Designing an antibody against a high-potential iron-sulfur protein

The target is a bacterial high-potential iron-sulfur protein: MTDETSRRNVLRAGLGMLAGALIPARALAQQKIAQKLVQYQEKPKGPQECDNCLHFVPPASCKMVDGKINPKGWCQLYAPKPKS

The starting antibody Fv has a heavy chain (HC) and a light chain (LC), each numbered sequentially: VH: QVQLQQSGTELMRPGASVKISCKAFGYTFIVLGINWMKQRPGQGLDWIGYIYPQNGEITNNRKFKGKATLTVDRSSSTAYMELSSLTSEDSAVYYCARERPSIRDLDYWGQGTLVTVSA VL: DIVLTQSPTYLAVSLGQRATISCRASESVIDDDIVYLHWYQQKPGQPPKLLIYRASDLQSGIPARFSGSGSRTDFTLTINPVETDDVATYYCQQAAQDPSTFGSGTKLEIK

The predicted pose of the binder on its target:
């Protein structure tokens, strides 16, 4: 299903839209952001770290940021996991 | 340290256009979406739309289609909203705000820009 | 569009007591197991400030006397105990569907 809400939920952080004549929509669907652009670091920022981030995919990746991710790392896209 | 600075108060006449700026500091501008809101005096908040600065993708509230145009300048880390064909109904404070991905809350807001349209 | 109905419009609470503000959505604000209901505080001459996100999560830097609860369509912001700094207007927001919408606001006063 291609409704706007689903795209916004998953895609607002970096994906081009279907209207782009130069870039096919499917080619943009899962494009992750470079670590340098989000100021990725391999150490936590206070209590915040990748292993308690909503976007973390165990053991060492992220839904939004490209490349290998340290579970104790951090970046500017940090969002805490829901409690319970 | 994260901050959104908006341009100053605008005193406008009916029929004119105005362009409001929202300059981002303290984070990587292109990786987080910018939302725009309207608040008339003593009233609640209307969502105008959203722009993702990296690729310029826009979602508009149809209530503001043709009224508000959203753009960004990536090199200056600045988002813009242009209001066209101003009427007294456009007199309001306008806010930009940063959106967190996946949560879609608005964690940092600009200070607001007052637009007054007088007959 | 999802309509958010806040109650009461005006709320007067004694200093040190509990304030309870309701937000009811015309449709569920849950999508893909994420609750898209957020609470903001606005004082005169200032922009809104995020208090609670995802219905119940406290934003960094916000005092623990603010809390949120609810599910699907019925949500509550609780301030306990109320302090003088809490005099403000409170808004709920849904971001589950475009256009995002806000409640009409609840103005809190100390009686």
């Amino acid at each position: 299903m291609t409704d706007e809400t689903s795209r916004r939920n998953v895609l607002r952080a970096g994906l081009g839209m279907l209207a782009g004549a130069l870039i096919p929509a499917r080619a943009l669907a899962q494009q992750k952001i470079a670590q340098k652009l989000v100021q990725y670091q391999e150490k936590p920022k206070g209590p915040q770290e990748c292993d308690n981030c909503l976007h973390f995919v165990p053991p060492a990746s992220c839904k939004m940021v490209d490349g290998k991710i340290n579970p104790k790392g951090w970046c500017q896209l940090y969002a805490p996991k829901p409690k319970s | 340290q994260v901050q959104l600075q908006q341009s100053g108060t605008e005193l406008m006449r009916p029929g004119a256009s105005v362009k409001i700026s929202c300059k981002a500091f303290g984070y990587t501008f292109i990786v987080l979406g910018i939302n725009w809101m309207k608040q008339r005096p003593g009233q609640g908040l209307d969502w105008i739309g959203y722009i993702y600065p990296q690729n310029g993708e826009i979602t508009n509230n149809r209530k503001f289609k043709g009224k508000a145009t959203l753009t960004v300048d990536r090199s200056s880390s600045t988002a813009y909203m242009e209001l066209s064909s101003l009427t007294s109904e456009d007199s309001a404070v306008y806010y930009c705000a940063r959106e967190r991905p996946s949560i879609r809350d608005l964690d940092y807001w600009g200070q607001g820009t007052l637009v007054t349209v007088s007959a | 569009d999802i309509v958010l109905t806040q109650s009461p419009t005006y709320l007067a609470v004694s200093l040190g007591q509990r304030a309870t503000i309701s937000c009811r959505a015309s449709e569920s604000v849950i999508d893909d197991d994420i609750v898209y209901l957020h609470w903001y505080q606005q004082k005169p001459g200032q922009p809104p400030k995020l208090l609670i996100y995802r219905a119940s999560d406290l934003q960094s830097g916000i005092p623990a006397r603010f809390s949120g609860s609810g599910s699907r369509t019925d949500f509550t912001l609780t301030i306990n105990p109320v302090e003088t700094d809490d005099v403000a207007t409170y808004y709920c927001q849904q971001a589950a569907q475009d256009p995002s919408t806000f409640g009409s606001g609840t103005k809190l006063e100390i009686k």

Every structure and every shift in binding described here is a computer prediction, not an experimental observation.

Round 1 makes three changes to the starting design, our first baseline: HC Y27D, LC Y53K and LC D57V. HC Tyr27 grazes target Gln76, LC Tyr53 rests against target Pro80, and LC Asp57 brushes the target's Pro82 and Lys83. The variant ranks far worse. It has no reliable pose, so we cannot read its contacts or single out a culprit.

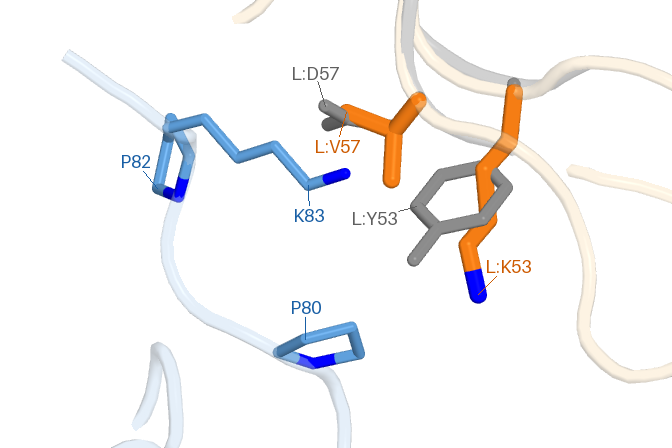
LC D57V and Y53K, laid onto the earlier pose near target Pro80, Pro82 and Lys83, with old side chains gray, new ones orange and target residues blue. These views use one predicted model apiece and draw its polar contacts as dashes; some don't hold up in repeat predictions, and the text doesn't count them.

Round 2 combines HC Q54N, HC E57N and LC A95D. Gln54 just reaches target Ile33, Ala95 just reaches target Arg8, and Glu57 has no lasting partner. The ranking hardly moves. The pose shifts and none of the new residues settles against the target, so there was probably little here to lose.

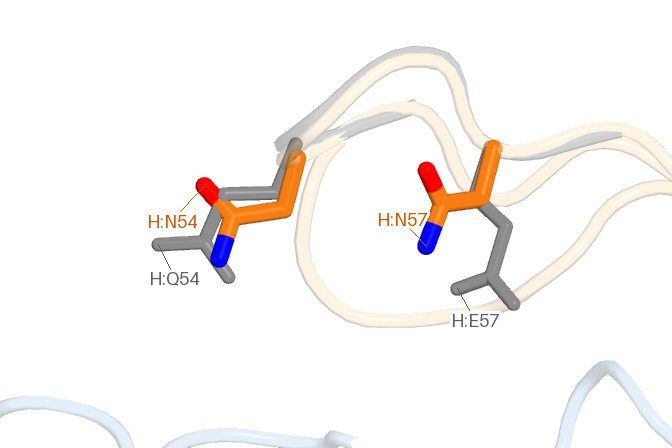
HC E57N and Q54N, with the old binder laid onto the new pose and no target residue near enough to draw.

In round 3 we have HC Q54R alone, replacing that glutamine at the edge of target Ile33 in CDR-H2. This ranks better and becomes the baseline. In a shifted pose, the arginine lies against Ile33 and hydrogen bonds to the backbone of target Gln31. Its length likely explains the gain: the nonpolar stem can cover isoleucine while the tip reaches a carbonyl, which the short asparagine could not do.

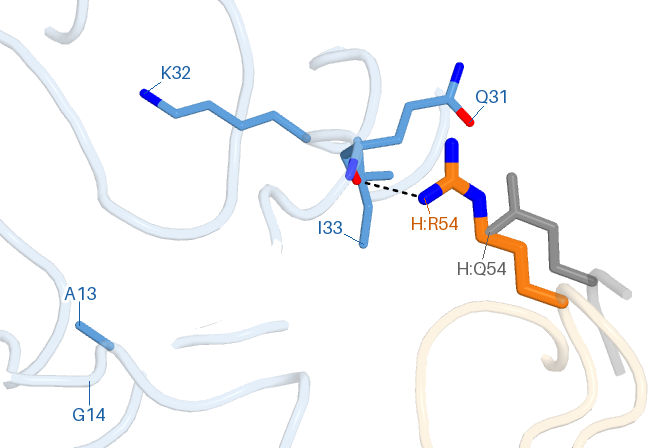
HC Q54R with target Gln31, Lys32 and Ile33.

Round 4 tries LC S56D, at a CDR-L2 serine with no regular target contact. The result is about level, and the baseline stays. Asp56 forms a backbone hydrogen bond with target Lys83, and LC Asp57 now leans on that lysine. Contacts this near the target's chain end may be too exposed to count for much.

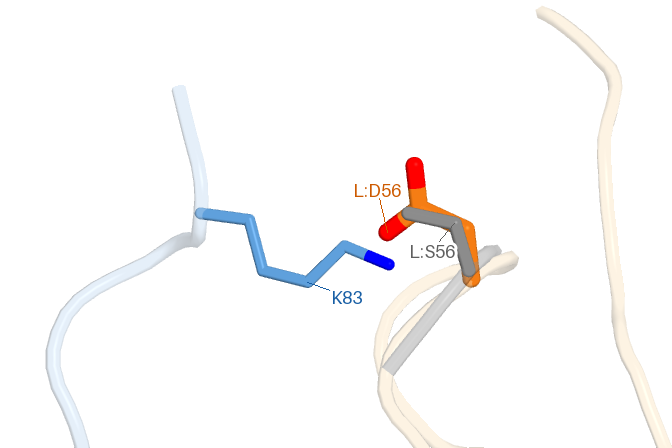
LC S56D beside target Lys83.

Round 5 brings HC Y27M, HC S102G and LC D57E. Ser102, in CDR-H3, hydrogen bonds to target His55, while Tyr27 and Asp57 have only their light contacts. Together they rank worse. Met27 presses on target Gln76, Glu57 on Lys83, and Gly102 skims Leu54 and His55. As the pose moves, HC Pro101 gains a backbone hydrogen bond to target His55 but stops packing on it, and both Pro101 and HC Leu32 come away from target Leu77. That lost packing may outweigh the gains, though we cannot pin it on one change.

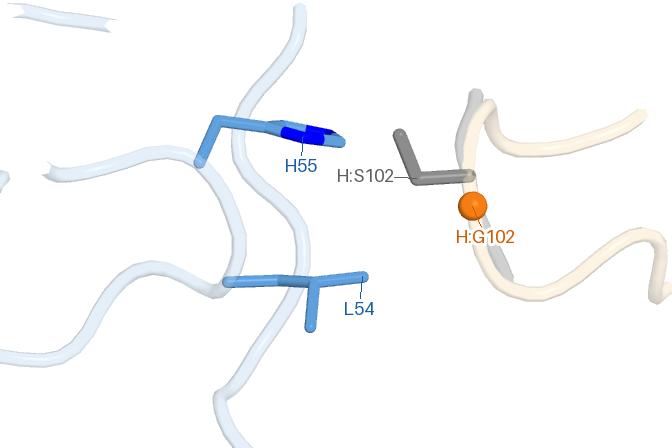
HC S102G near target Leu54 and His55.

Round 6 pairs HC L32F with HC P101H. Leu32, in CDR-H1, touches target Leu77, and Pro101 sits against the target's His55, Met64 and Leu77. The pair ranks better, and both changes carry forward. Phe32 covers Gln76 as well as Leu77, while His101 keeps Met64 and reaches Asn9. The broader aromatic ring plausibly fills the surface around Leu77 more fully, but the credit belongs to the pair.

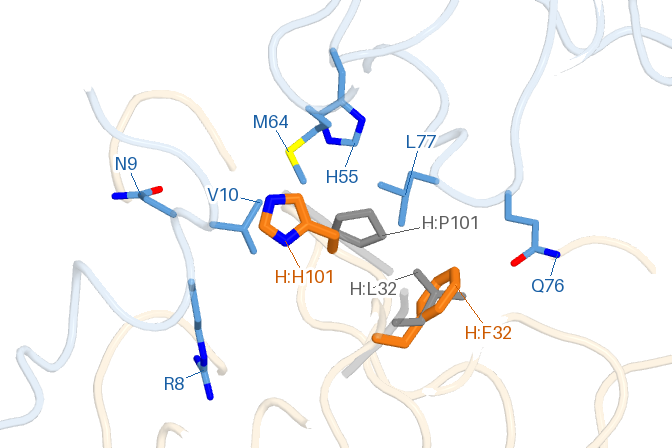
HC P101H and L32F among target Asn9, His55, Met64, Gln76 and Leu77.

For round 7, the changes are HC Y27T, HC S102H and LC D57S. Ser102 now both packs and hydrogen bonds with target His55, and the other two still barely meet the target. This design ranks far worse, and its pose is uncertain. Histidine could be too bulky beside His55, yet this is also another setback involving Tyr27 and Asp57.

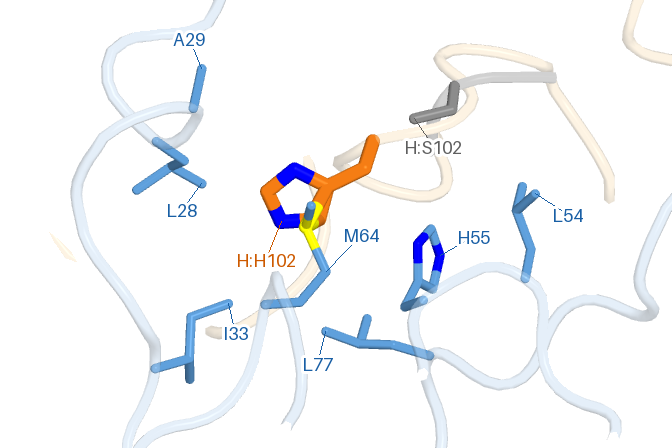
HC S102H with target Leu54, His55, Met64 and Leu77.

Round 8 is a single change, LC R54Y. This CDR-L2 arginine hydrogen bonds to the backbone of target Pro80 and lies against Pro82. With tyrosine, the design ranks worse. The ring keeps Pro82 but loses the hydrogen bond, and HC His101 lets go of target Asn9. New contacts between LC Asp57 and target Lys83 do not compensate. The site seems to need arginine's reach to the backbone as well as packing.

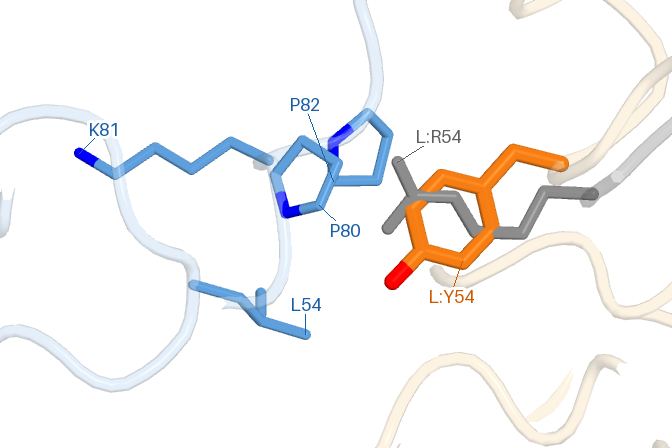
LC R54Y near target Pro80, Lys81 and Pro82.

Round 9 takes HC N55G with LC Y53W. Asn55 touches target Ala29, and the framework residue Tyr53 touches target Pro80. The outcome is a worse ranking. Tryptophan still meets Pro80, but glycine loses Ala29, the pose shifts, and HC His101 leaves target Asn9. LC Asp57 does gain a salt bridge to target Lys83. Either the missing side chain or the larger ring could be responsible.

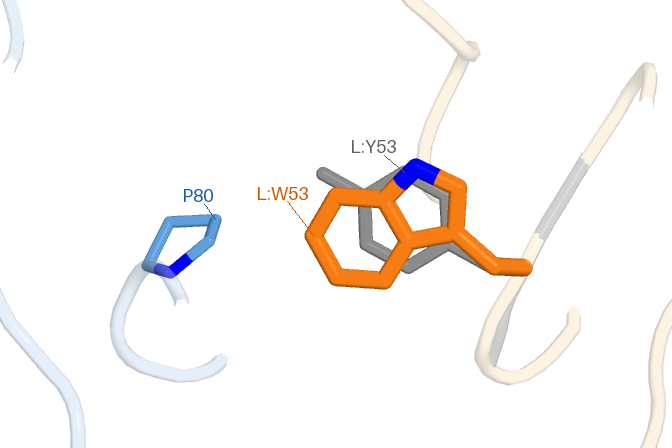
LC Y53W at target Pro80, with the old binder laid onto the new pose.

In round 10 we have HC E57R and LC D57Y. In this baseline, HC Glu57 forms a salt bridge with target Arg26, while LC Asp57 skirts target Pro82 and Lys83. These changes rank far worse. In a shifted pose, Arg57 only grazes the target's Val10, Ala25 and Leu28. Tyr57 packs on Pro80 and Lys83 and bonds to the Lys81 backbone, but LC Arg54 loses Pro82 and HC His101 loses Asn9. Charge reversal near Arg26 may hurt, and the tyrosine may crowd LC Arg54.

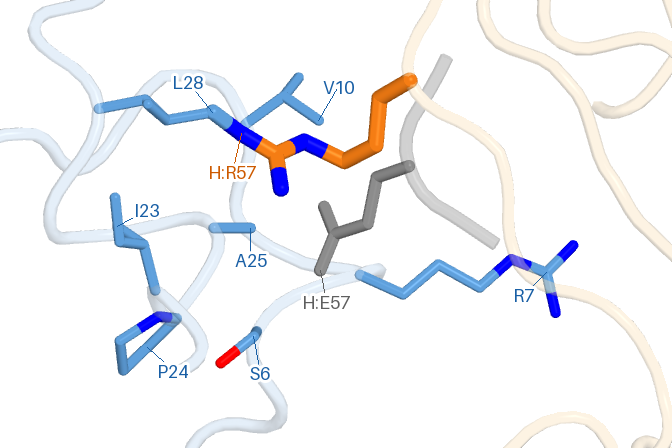
HC E57R near target Val10, Ala25 and Leu28.

Round 11 tests HC E57D, shortening the acid that pairs with target Arg26. It ranks about the same and is set aside. Aspartate finds no stable partner, and HC His101 again leaves target Asn9. Apparently neither that contact nor the salt bridge matters much.

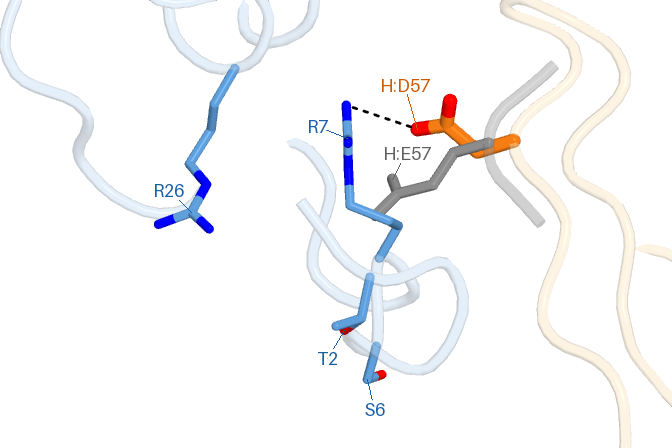
HC E57D with target Ser6, Arg7 and Arg26.

Round 12 changes HC T28L, HC T59Q and LC R54W. Thr28, in CDR-H1, packs on target Leu37, hydrogen bonds to its backbone, and bonds to target Gln76 through both side chain and backbone. Thr59 has no steady partner, and Arg54 holds target Pro80 and Pro82. The trio ranks far worse. No dependable pose emerges, but losing both the threonine hydroxyl and the arginine tip is a plausible cause.

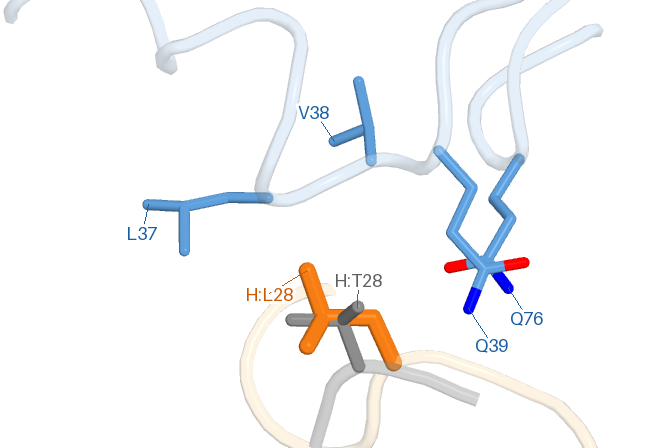
HC T28L among target Leu37, Val38, Gln39 and Gln76.

Round 13 revisits LC S56D on the current baseline, where the serine still lacks a partner. Again the ranking is essentially unchanged. The backbone hydrogen bond to target Lys83 returns, and once more seems to add little.

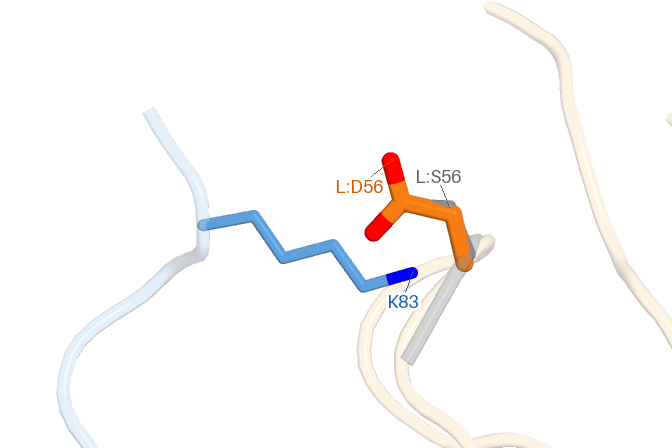
LC S56D and target Lys83.

Round 14 groups HC T28I, HC R104Y and LC R54H. Thr28 links target Leu37 and Gln76, HC Arg104 lies against target Arg8 despite their like charges, and LC Arg54 holds the target's prolines. The variant ranks far worse and cannot be placed with confidence. Isoleucine keeps threonine's branching without its hydroxyl, and histidine lacks arginine's reach. Those losses could hide any benefit from removing the repulsion.

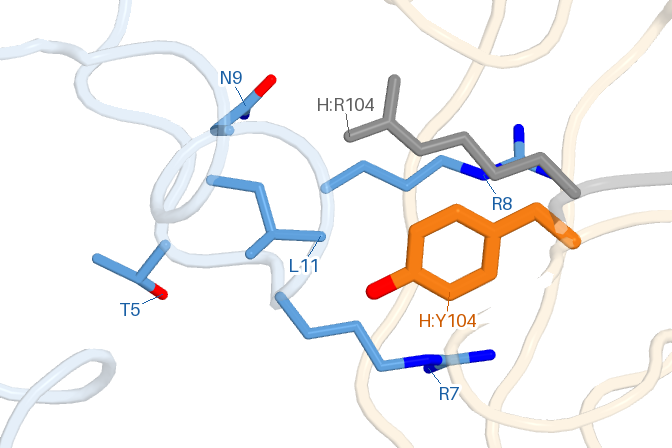
HC R104Y near target Arg7, Arg8, Asn9 and Leu11.

Round 15 joins HC Y52R to LC D57Y. Tyr52 lightly touches target Ile33, and Asp57 lightly touches target Pro82 and Lys83. We get a far worse ranking. Arg52 finds no partner. Tyr57 packs on target Pro80 and Lys83 and bonds to the backbones of Lys81 and Lys83, while LC Arg54 again loses Pro82. The repetition suggests that tyrosine gains contacts at its neighbor's expense, although it is never tested alone.

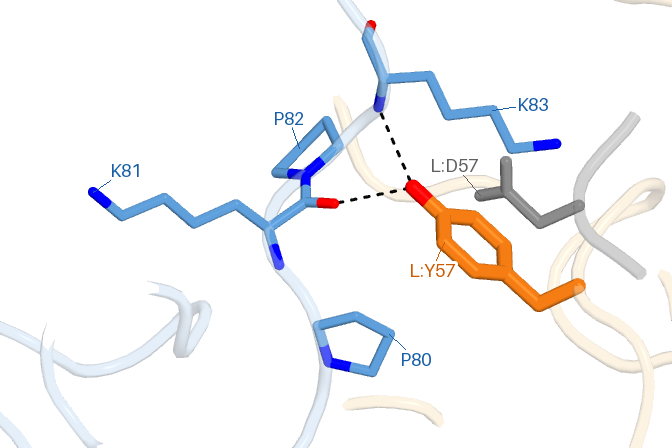
LC D57Y along target Pro80, Lys81, Pro82 and Lys83.

Round 16 combines HC E57D, HC S102G and LC S100T. Glu57 pairs with target Arg26, Ser102 packs and bonds with target His55, and Ser100, in CDR-L3, has no lasting contact. This ranks better, and all three enter the baseline. Asp57 is unpaired, Gly102 skims target Leu54 and His55, and Thr100 brushes target Arg7 and Arg8. The pose shifts, and HC His101 gains a backbone hydrogen bond to His55 while losing Asn9; LC Tyr53 leaves Pro80. Glycine may let CDR-H3 settle differently, but a similar bond appeared in round 5, which ranked worse. Its value may depend on its surroundings, and the contacts do not fully explain the gain.

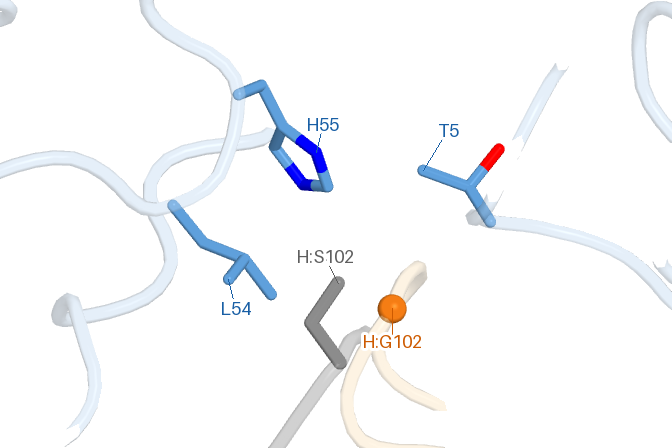
HC S102G with target Thr5, Leu54 and His55.

Round 17 tries LC Q97H, at a CDR-L3 glutamine without a steady target partner. It ranks level with the baseline and is not kept. Histidine stays clear of the target too, which probably explains the indifference.

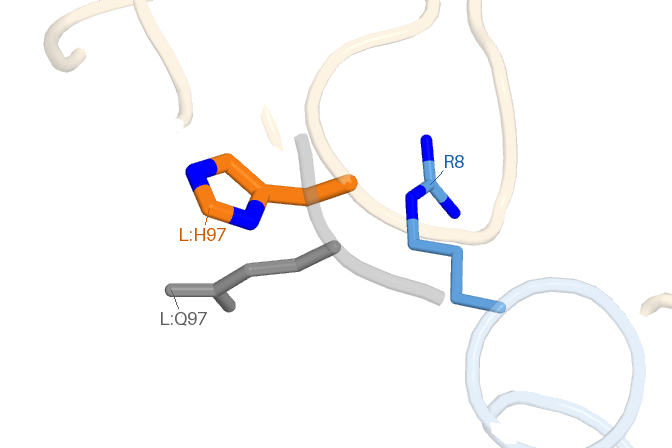
LC Q97H near target Arg8.

Round 18 pairs HC T28D with HC E99M. Thr28 engages target Leu37 and Gln76, and Glu99 forms a salt bridge with target Arg8. The design ranks worse. Asp28 keeps Gln76 and adds Gln39, but gives up Leu37. In the shifted pose, Met99 and HC Tyr50 rest on target Arg26, and LC Asp98 trades its own Arg8 salt bridge for contacts with target Pro24 and Ala25. Losing Leu37 and the acids around Arg8 likely costs more than the new contacts return.

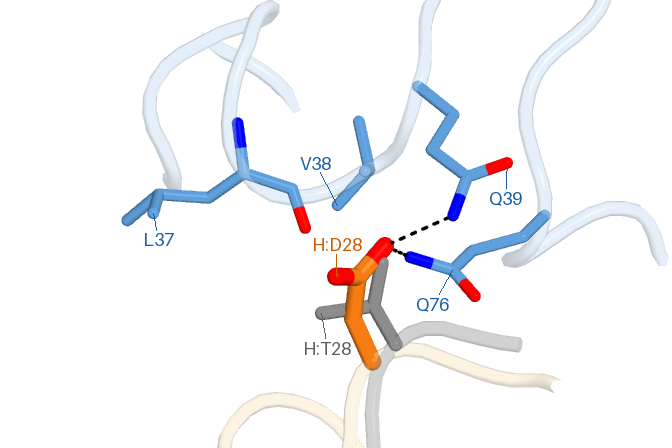
HC T28D among target Leu37, Val38, Gln39 and Gln76.

The best design overall is the round 16 baseline, carrying HC L32F, Q54R, E57D, P101H and S102G with LC S100T. It ranks far better than the start, and its predicted interface is confident. Its sequence is: VH: QVQLQQSGTELMRPGASVKISCKAFGYTFIVFGINWMKQRPGQGLDWIGYIYPRNGDITNNRKFKGKATLTVDRSSSTAYMELSSLTSEDSAVYYCARERHGIRDLDYWGQGTLVTVSA VL: DIVLTQSPTYLAVSLGQRATISCRASESVIDDDIVYLHWYQQKPGQPPKLLIYRASDLQSGIPARFSGSGSRTDFTLTINPVETDDVATYYCQQAAQDPTTFGSGTKLEIK

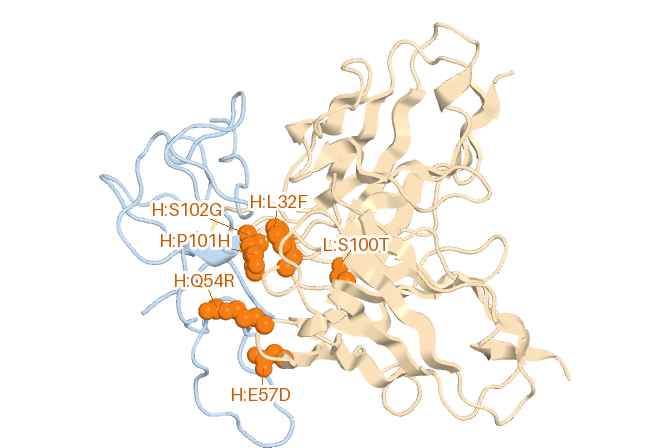
The whole final complex, with the target pale blue, the binder pale orange and side chains that differ from the start as orange spheres.

So what does this target want? The predictions favor a largely nonpolar CDR-H1, with HC Ile30, Val31 and Phe32 together covering target Ile33, Leu37, Val38 and Leu77. Beside them, a small hydroxyl-bearing residue, HC Thr28, ties target Leu37 to Gln76. In CDR-H3, His101 meets target His55 and Met64, Gly102 leaves room, and Ile103 rests on target Ala79.

They also favor long hydrogen bond donors that pack while reaching the target's backbone: HC Arg54 at Gln31 to Ile33, and LC Arg54 at Pro80 to Pro82. These have the clearest support, since each position was changed alone. Target Arg7 and Arg8 appear to want acids, supplied by LC Asp98 and, for Arg8, HC Glu99.

The predictions argue against an aromatic at LC 54. They also discourage replacing HC Tyr27, HC Thr28 or LC Asp57, although those positions were only changed in company. And extra contacts with target Lys83 bring no predicted gain in binding, so they are a poor trade for the packing and backbone bonds already in place.